# Tuning a minibinder against a CheW-like domain

The target is a CheW-like domain-containing protein from Nitrososphaerota, and the sequence used may be just one domain of it. The binding site spans several strands and the helices and loops beside them, mixing hydrophobic and charged side chains.

Target sequence: MSTQVLTVDSFQAVTFCLLGEQKEDYAIPIEQVREIRAVESITNIPNARSYVKGIMNLRGLIIPVIDVKEKLGLVSEGQTNSAKQRILVIEVNGIQTGLLVDEVDQVMRIQTKDLESAPQTVLESHNYIKGIAKLNQKLVVLIDVVKLLSDSSADLSQIMEGGKQ

Starting minibinder: NEEEEEEEEEEEREFMKEQFIRAMKIILRKLPKHFGKMSKEEREELVEFFMKVMKKFYGGPFANDPELKEIIERFFEKLQ

In silico complex, binder last:
Amino acid sequence: MSTQVLTVDSFQAVTFCLLGEQKEDYAIPIEQVREIRAVESITNIPNARSYVKGIMNLRGLIIPVIDVKEKLGLVSEGQTNSAKQRILVIEVNGIQTGLLVDEVDQVMRIQTKDLESAPQTVLESHNYIKGIAKLNQKLVVLIDVVKLLSDSSADLSQIMEGGKQ
Amino acid sequence: NEEEEEEEEEEEREFMKEQFIRAMKIILRKLPKHFGKMSKEEREELVEFFMKVMKKFYGGPFANDPELKEIIERFFEKLQ
């Protein structure tokens, strides 16, 4: 009897989009997403950075919510369908964080042969961009959301410290 | 019907071009803020990357499209 060696030739990703001036399609490796929630009450935090939407209650745990469009500097258009918006729950430096996105499509499997990795020049500027993948009939930008939010760790920590008061 | 097939091929080509341009805009957004100036070697690496994406996912006819090459070069002019 031989043990079958599993080779990594594909991975699962959560696909989502942001509706700025154009529809932008993204993917996140599924292991970075703890869960996907409908948008519920979000409490605004006075004087927080513009990309901090506020805080929400996740089964008794208060977590910050980040507006991904604001984090990426996109201009919000008035055609966002709030019923399609979702919260992607992730963890950054021990802090569970919600990512507000405009639509979540579904979990899809991306073949490694259908991924073109980001070159060094991109990684040095935007270390969170992993590459471009072809998924069905569209191109999606694969990102590492932990790296995307790594420069926000101080803001997230201050929000959680402020909440202690 | 050859006329109908030609229209479908043109529509598919335009859709694929739009997908490529959207992905390119995402990758290139805010690069000028991070680099200020980009070396010739760095620009060539990015051009090569986008050419690889185009060849890998759309094939030879789109990789040789001079309009797409011009679009790529136009975006890189904005990085200066």

The 80-residue binder meets the site with its first two helices. All mutations are in the binder, and residues numbered above 80 always belong to the target. Each design is built on the running best, initially the starting binder, and compared with it. Structures and binding effects alike are computed, and only experiments could confirm them.

## Design 1: p.Phe50Tyr + p.Lys56Leu

Problem: What do a hydroxyl and a lost charge do on helix 2?

Solution: Predicted affinity falls sharply. Leu56 rests against target Asp114, Leu115 and Lys134, but cannot make the lysine's salt bridge to Glu116 or hydrogen bond to the Leu115 backbone. Tyr50 loses a faint contact with Ile132. Either change could be responsible.

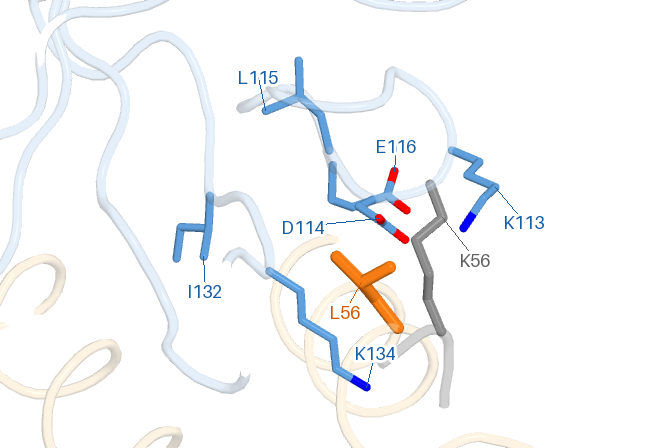
Binder p.Lys56Leu near target Leu115 and Glu116, with the old side chain gray, the new one orange and target residues blue. In every panel, a dashed line is a polar contact in that particular model; the text follows the consensus of the predictions, so the two can differ.

## Design 2: p.Ile27Thr + p.Lys56Ala

Problem: How does a smaller side chain on each helix fare?

Solution: Predicted affinity falls. Binder Ile27 fills a hydrophobic patch of target Val122, Ile129 and Ile132, while the more polar threonine reaches only Val122. Ala56 gives up both of the lysine's polar links.

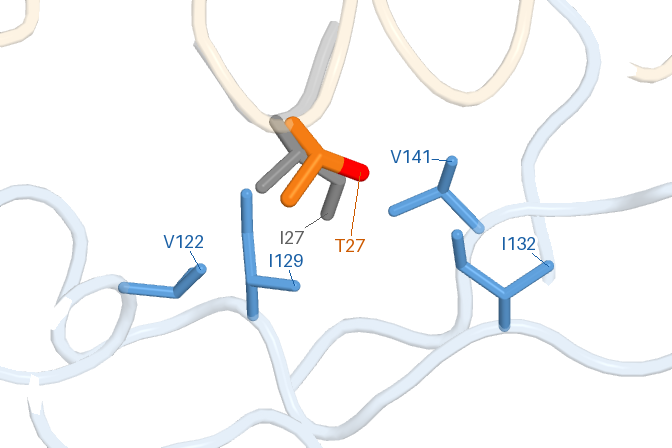
Binder p.Ile27Thr beside target Val122, Ile129 and Ile132.

## Design 3: p.Ile26Tyr + p.Phe57Tyr

Problem: What happens with a new tyrosine on each helix?

Solution: Predicted affinity falls steeply, and no reliable binding pose emerges. Binder Ile26 normally sits against target Glu24, Tyr26 and Val141, and binder Phe57 nestles among Leu115, Ile132, Lys134 and Leu139. Extra bulk or a buried hydroxyl may not fit.

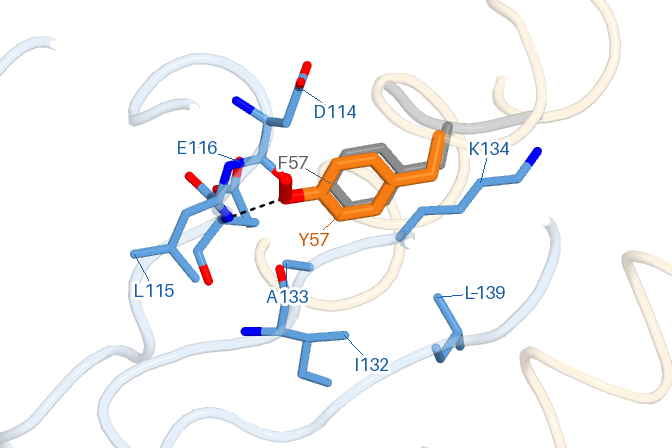
Binder p.Phe57Tyr among target Leu115, Ile132, Lys134 and Leu139.

## Design 4: p.Lys30Gln + p.Lys52Ala

Problem: What follows from neutralizing two lysines?

Solution: The result is a fall in predicted affinity. Binder Lys30 lies against target His126, whereas Gln30 adds hydrogen bonds to target Leu72, His126 and Tyr128. Ala52 still touches Glu116. The contacts do not readily explain this, though losing positive charge near Glu116 may matter.

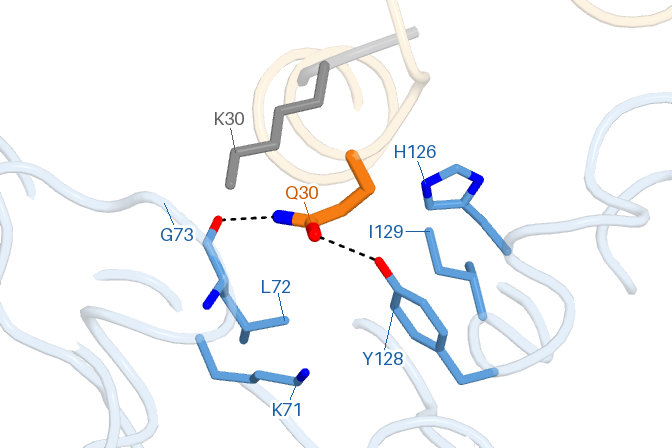
Binder p.Lys30Gln near target Leu72, His126 and Tyr128.

## Design 5: p.Phe50Arg + p.Phe57Val

Problem: How does helix 2 respond to replacing two aromatic rings?

Solution: Predicted affinity falls heavily, leaving the binder's placement uncertain. Valine probably cannot fill the space Phe57 occupies, and Arg50 brings charge to a position that skirts hydrophobic target Ile132.

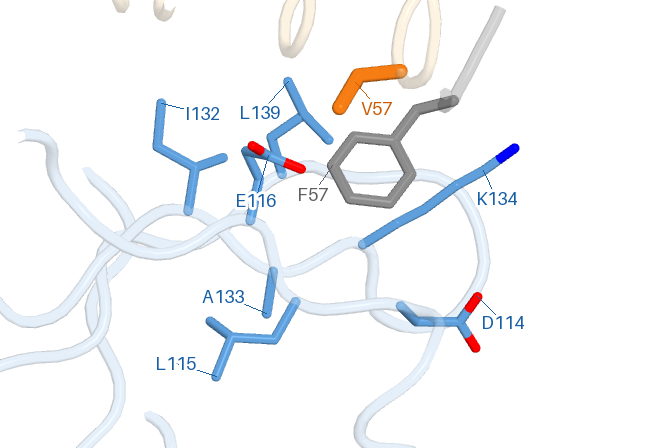
Binder p.Phe57Val, overlaid on the earlier pose, near target Leu115, Ile132 and Leu139.

## Design 6: p.Arg29Ile + p.Lys30Phe

Problem: What if two basic residues on helix 1 turn hydrophobic?

Solution: Predicted affinity falls a long way, with no dependable pose. Isoleucine cannot reproduce binder Arg29's salt bridge to target Glu24, and a rigid ring at position 30 may fit poorly beside His126.

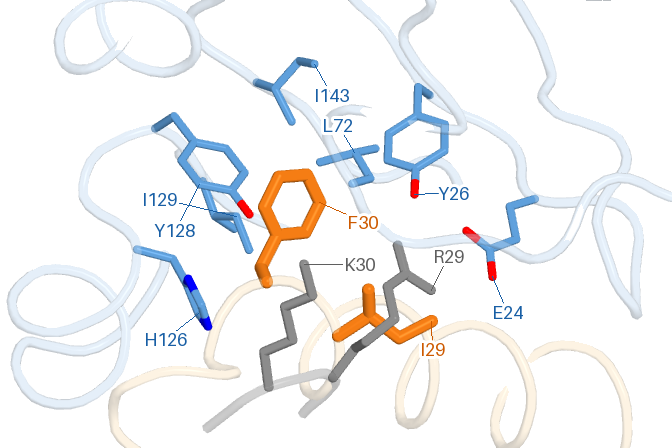
Binder p.Arg29Ile + p.Lys30Phe, overlaid on the earlier pose, near target Glu24 and His126.

## Design 7: p.Ile26Tyr + p.Phe49Val

Problem: What comes of adding a ring to helix 1 and removing one from helix 2?

Solution: Predicted affinity falls sharply, and the complex cannot be modelled with confidence. Binder Phe49 spans target Glu116, Ala118, Pro119 and Ile132, a surface probably too wide for valine. Tyr26, shared with design 3, is also suspect.

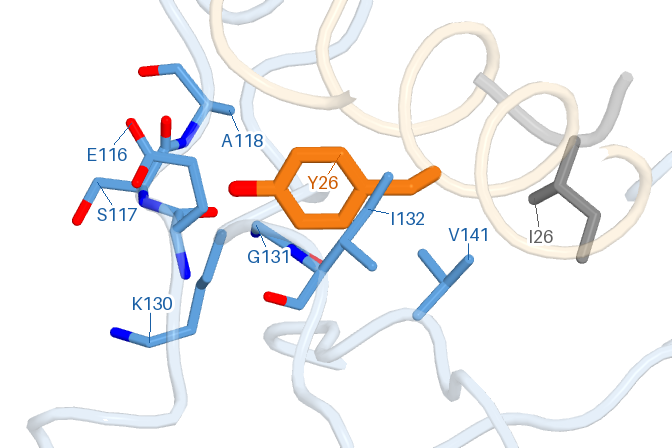
Binder p.Ile26Tyr, overlaid on the earlier pose, with target residues including Ile132 and Val141.

## Design 8: p.His34Lys + p.Glu42Arg

Problem: What does extra positive charge on both helices do?

Solution: Predicted affinity rises, making this the running best. Binder Glu42 sits close to the like-charged target Glu124; arginine turns that likely repulsion into a salt bridge while still touching Thr121. Lys34 reaches Ser125, where histidine has no lasting contact. Both mutations carry forward.

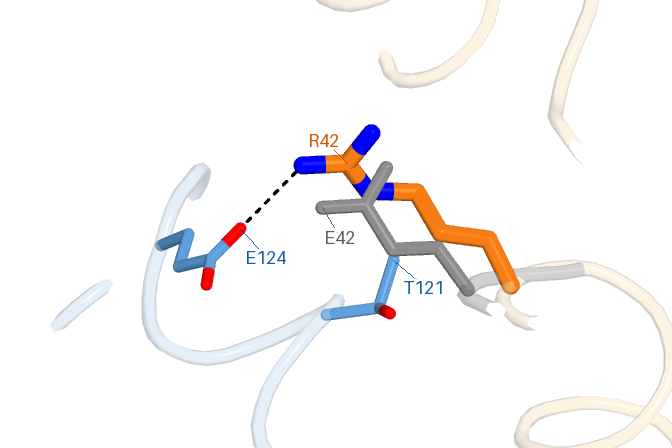
Binder p.Glu42Arg beside target Thr121 and Glu124.

## Design 9: p.Gln19Glu + p.Phe20Leu

Problem: How do an acid and a smaller hydrophobic residue fare on helix 1?

Solution: Predicted affinity rises, and both mutations join the running best. Glu19 keeps the contact with target Lys138, whose charge may suit it, and restores a hydrogen bond to the Leu139 backbone seen in the starting binder. Leu20 only grazes Leu139, unlike phenylalanine, but binder Val53 now meets Leu139 and binder Ile27 reaches Val141. Binder Lys52 also gains a salt bridge to Glu116.

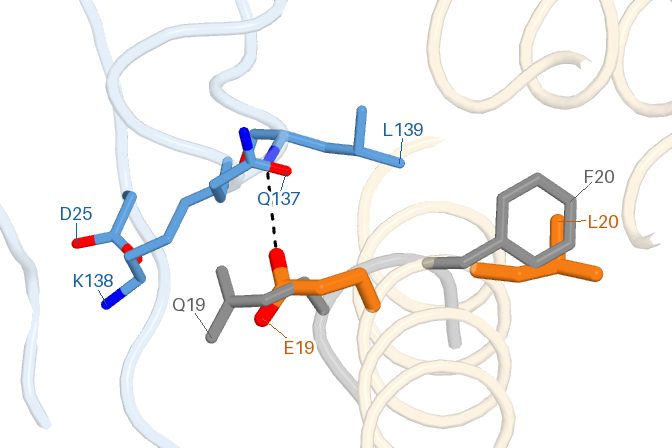
Binder p.Gln19Glu + p.Phe20Leu near target Lys138 and Leu139.

## Design 10: p.Lys34Tyr + p.Phe49Ser

Problem: What happens with an aromatic at position 34 and a small polar residue at 49?

Solution: There is a large fall in predicted affinity. Tyr34 maintains the contact with target Ser125, but Ser49 retains only Pro119 of the ring's partners. Uncovering that largely nonpolar surface is the likelier cause.

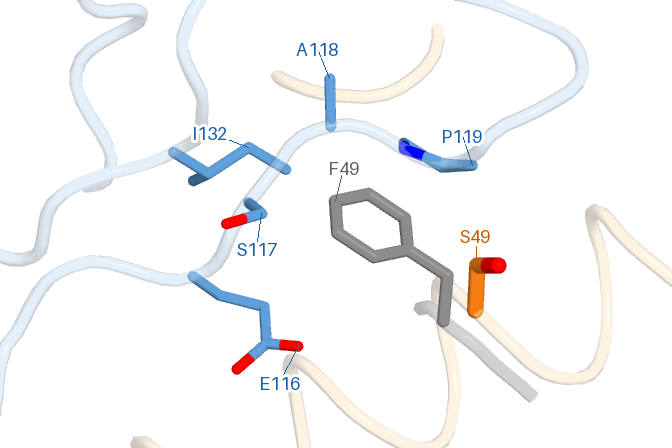
Binder p.Phe49Ser near target Glu116, Ala118, Pro119 and Ile132.

## Design 11: p.Glu9Lys + p.Lys52Arg

Problem: What do a charge reversal on helix 1 and a swap of bases on helix 2 do?

Solution: Predicted affinity holds about level, so the running best stays. Position 9 has no persistent target contact either way, and Arg52 preserves the salt bridge to target Glu116.

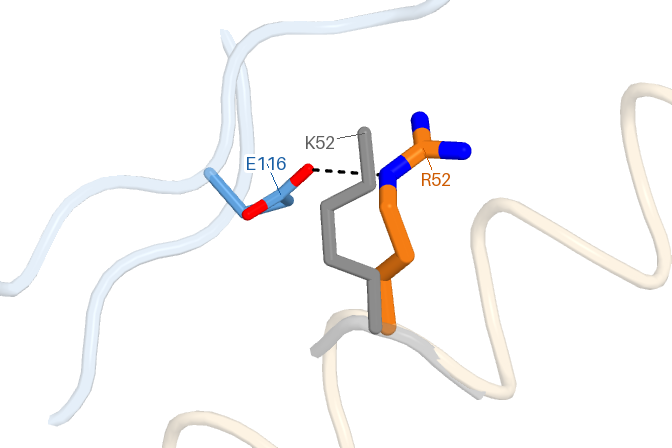
Binder p.Lys52Arg beside target Glu116.

## Design 12: p.Ile26Thr + p.Lys56Pro

Problem: How does the binder respond to threonine in helix 1 and proline in helix 2?

Solution: Predicted affinity falls steeply, without a trustworthy pose. Threonine offers less nonpolar surface to target Tyr26 and Val141. Proline removes the charge that pairs with Glu116 and may distort the helix just before binder Phe57.

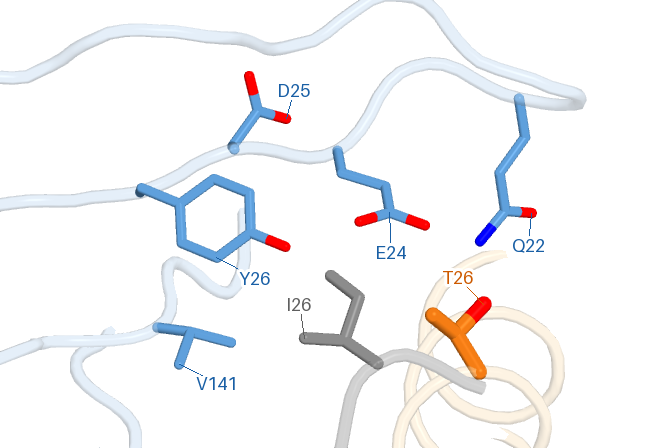
Binder p.Ile26Thr, overlaid on the earlier pose, near target Glu24, Tyr26 and Val141.

## Design 13: p.Glu19Gln + p.Arg42Gln

Problem: What if two charged residues become glutamine?

Solution: Predicted affinity is essentially unchanged, and the running best stands. Gln19 keeps the hydrogen bond to the target Leu139 backbone, while Gln42 touches Thr121 without the Glu124 salt bridge. Neither charge looks essential, so the earlier gains may owe more to removing Glu42, or to Lys34 and Leu20.

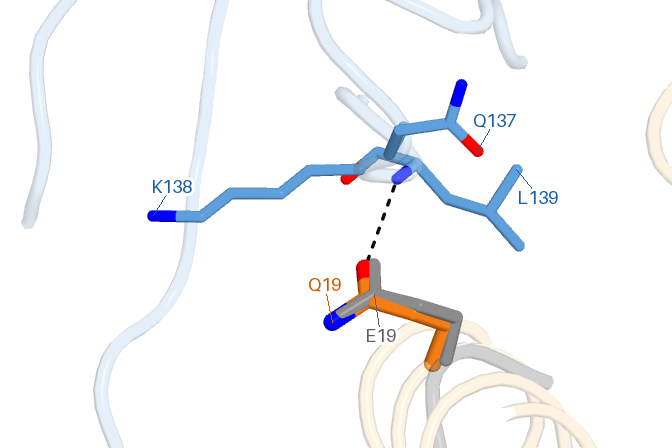
Binder p.Glu19Gln near target Gln137, Lys138 and Leu139.

## Design 14: p.Ile27Ala + p.Phe49Tyr

Problem: What follows from trimming position 27 and adding a hydroxyl at 49?

Solution: Predicted affinity falls. Tyr49 keeps the ring's contacts and adds a hydrogen bond to the target Glu116 backbone. Ala27, however, loses Val122, Ile132 and Val141 and only brushes Ile129, which probably outweighs any benefit.

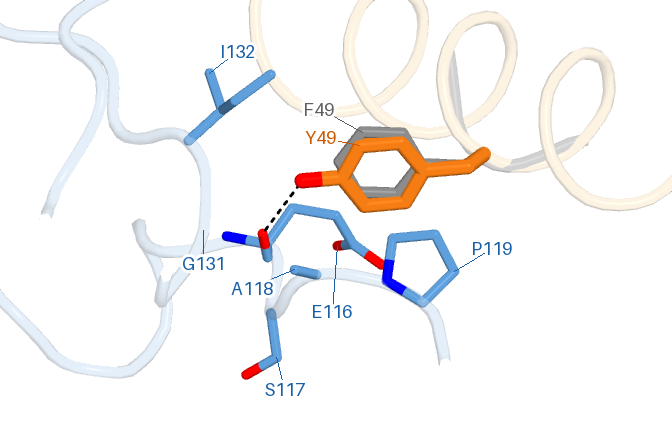
Binder p.Phe49Tyr near target Glu116, Pro119 and Ile132.

## Design 15: p.Glu19Phe + p.Val53Ile

Problem: How does more hydrophobic bulk on both helices fare?

Solution: Here predicted affinity falls. Phe19 still touches target Lys138 and Leu139, but its side chain cannot hydrogen bond to the backbone there. Ile53 meets the same partners as valine: Glu116, Ile132 and Leu139.

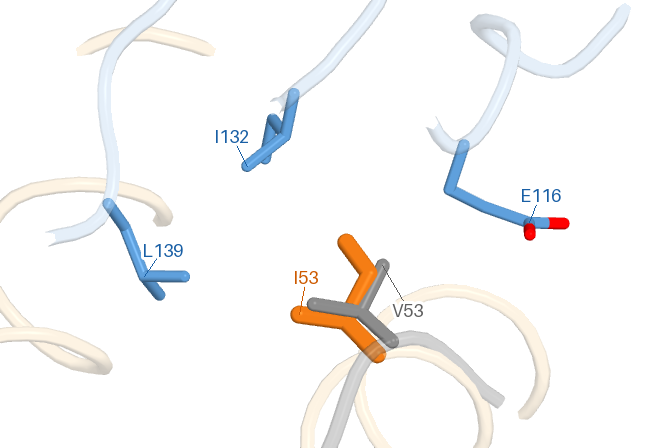
Binder p.Val53Ile beside target Glu116, Ile132 and Leu139.

## Design 16: p.Glu19Phe + p.Leu31Phe

Problem: What do two new phenylalanines on helix 1 do?

Solution: Predicted affinity falls. Phe31 adds target Thr121 and Val122 to leucine's contacts with Ser125 and His126, but Phe19 again lacks the Leu139 hydrogen bond. That shared loss plausibly explains both Phe19 results.

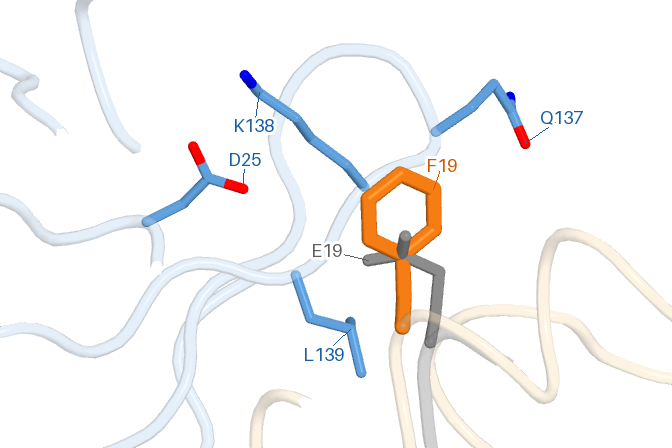
Binder p.Glu19Phe near target Gln137, Lys138 and Leu139.

## Design 17: p.Ile27Ala + p.Lys30Glu

Problem: What happens when helix 1 loses bulk and reverses a charge?

Solution: The pair brings a fall in predicted affinity. Ala27 largely vacates the hydrophobic patch, and Glu30 leaves target His126 for glancing contacts with target Leu72 and Tyr128. Both may contribute.

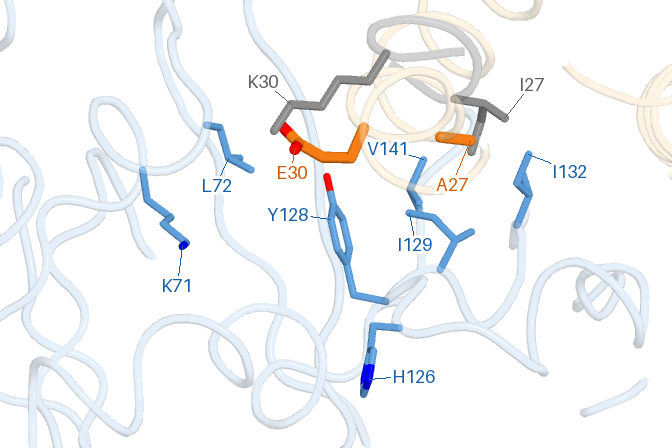
Binder p.Ile27Ala + p.Lys30Glu near target Leu72, His126, Tyr128 and Ile129.

## Design 18: p.Phe50Tyr + p.Phe57Leu

Problem: How do tyrosine and leucine compare with two phenylalanines on helix 2?

Solution: Predicted affinity falls sharply. Leu57 keeps the backbone hydrogen bond to target Lys134 but loses Leu115, Glu116 and Leu139, suggesting an underfilled site. Tyr50 now rests on Ile132, yet it also appears in design 1 and may share the blame.

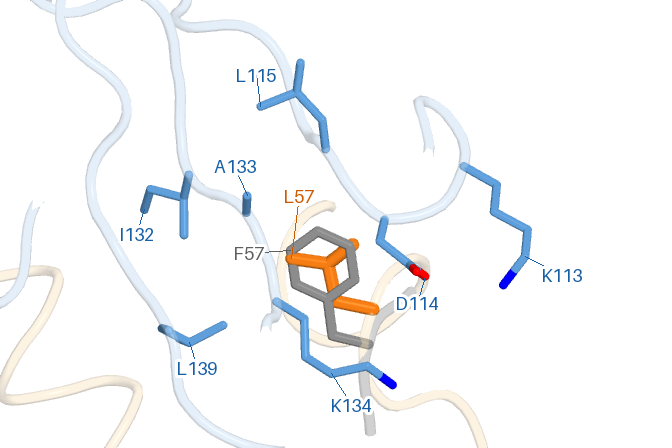
Binder p.Phe57Leu among target Leu115, Ile132, Lys134 and Leu139.

## What this target wants

Design 9 is the overall best, carrying p.Gln19Glu + p.Phe20Leu + p.His34Lys + p.Glu42Arg. Its interface is modelled with confidence, and its predicted affinity is far above the starting binder's.

Final sequence: NEEEEEEEEEEEREFMKEELIRAMKIILRKLPKKFGKMSKERREELVEFFMKVMKKFYGGPFANDPELKEIIERFFEKLQ

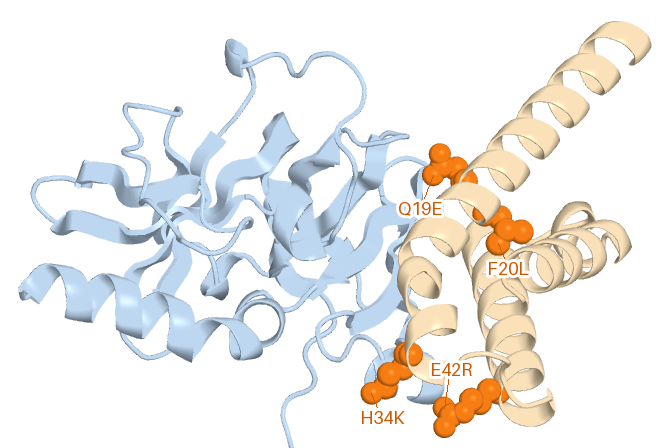
The final complex, with the target pale blue, the binder pale orange and side chains that differ from the start as orange spheres.

Mutations come in pairs throughout, so preferences at single positions are inferences. The predictions favor a closely fitted hydrophobic center on the binder: Ile26 against target Tyr26 and Val141, Ile27 in the patch around Ile129, a ring at 49 over Pro119 and Ile132, and Phe57 between Leu115 and Leu139.

Around that center, they favor basic binder residues at 29, facing target Glu24, and at 52 and 56, facing Glu116, with lysine retained at 30. Position 19 suits glutamate or glutamine, which can hydrogen bond to the Leu139 backbone. Position 42 suits arginine or glutamine, alongside Lys34 and Leu20 elsewhere in the binder.

The predictions argue against an acid facing target Glu124, smaller side chains at binder positions 27 and 49, phenylalanine at 19, and replacing binder Ile26, Phe50, Lys56 or Phe57.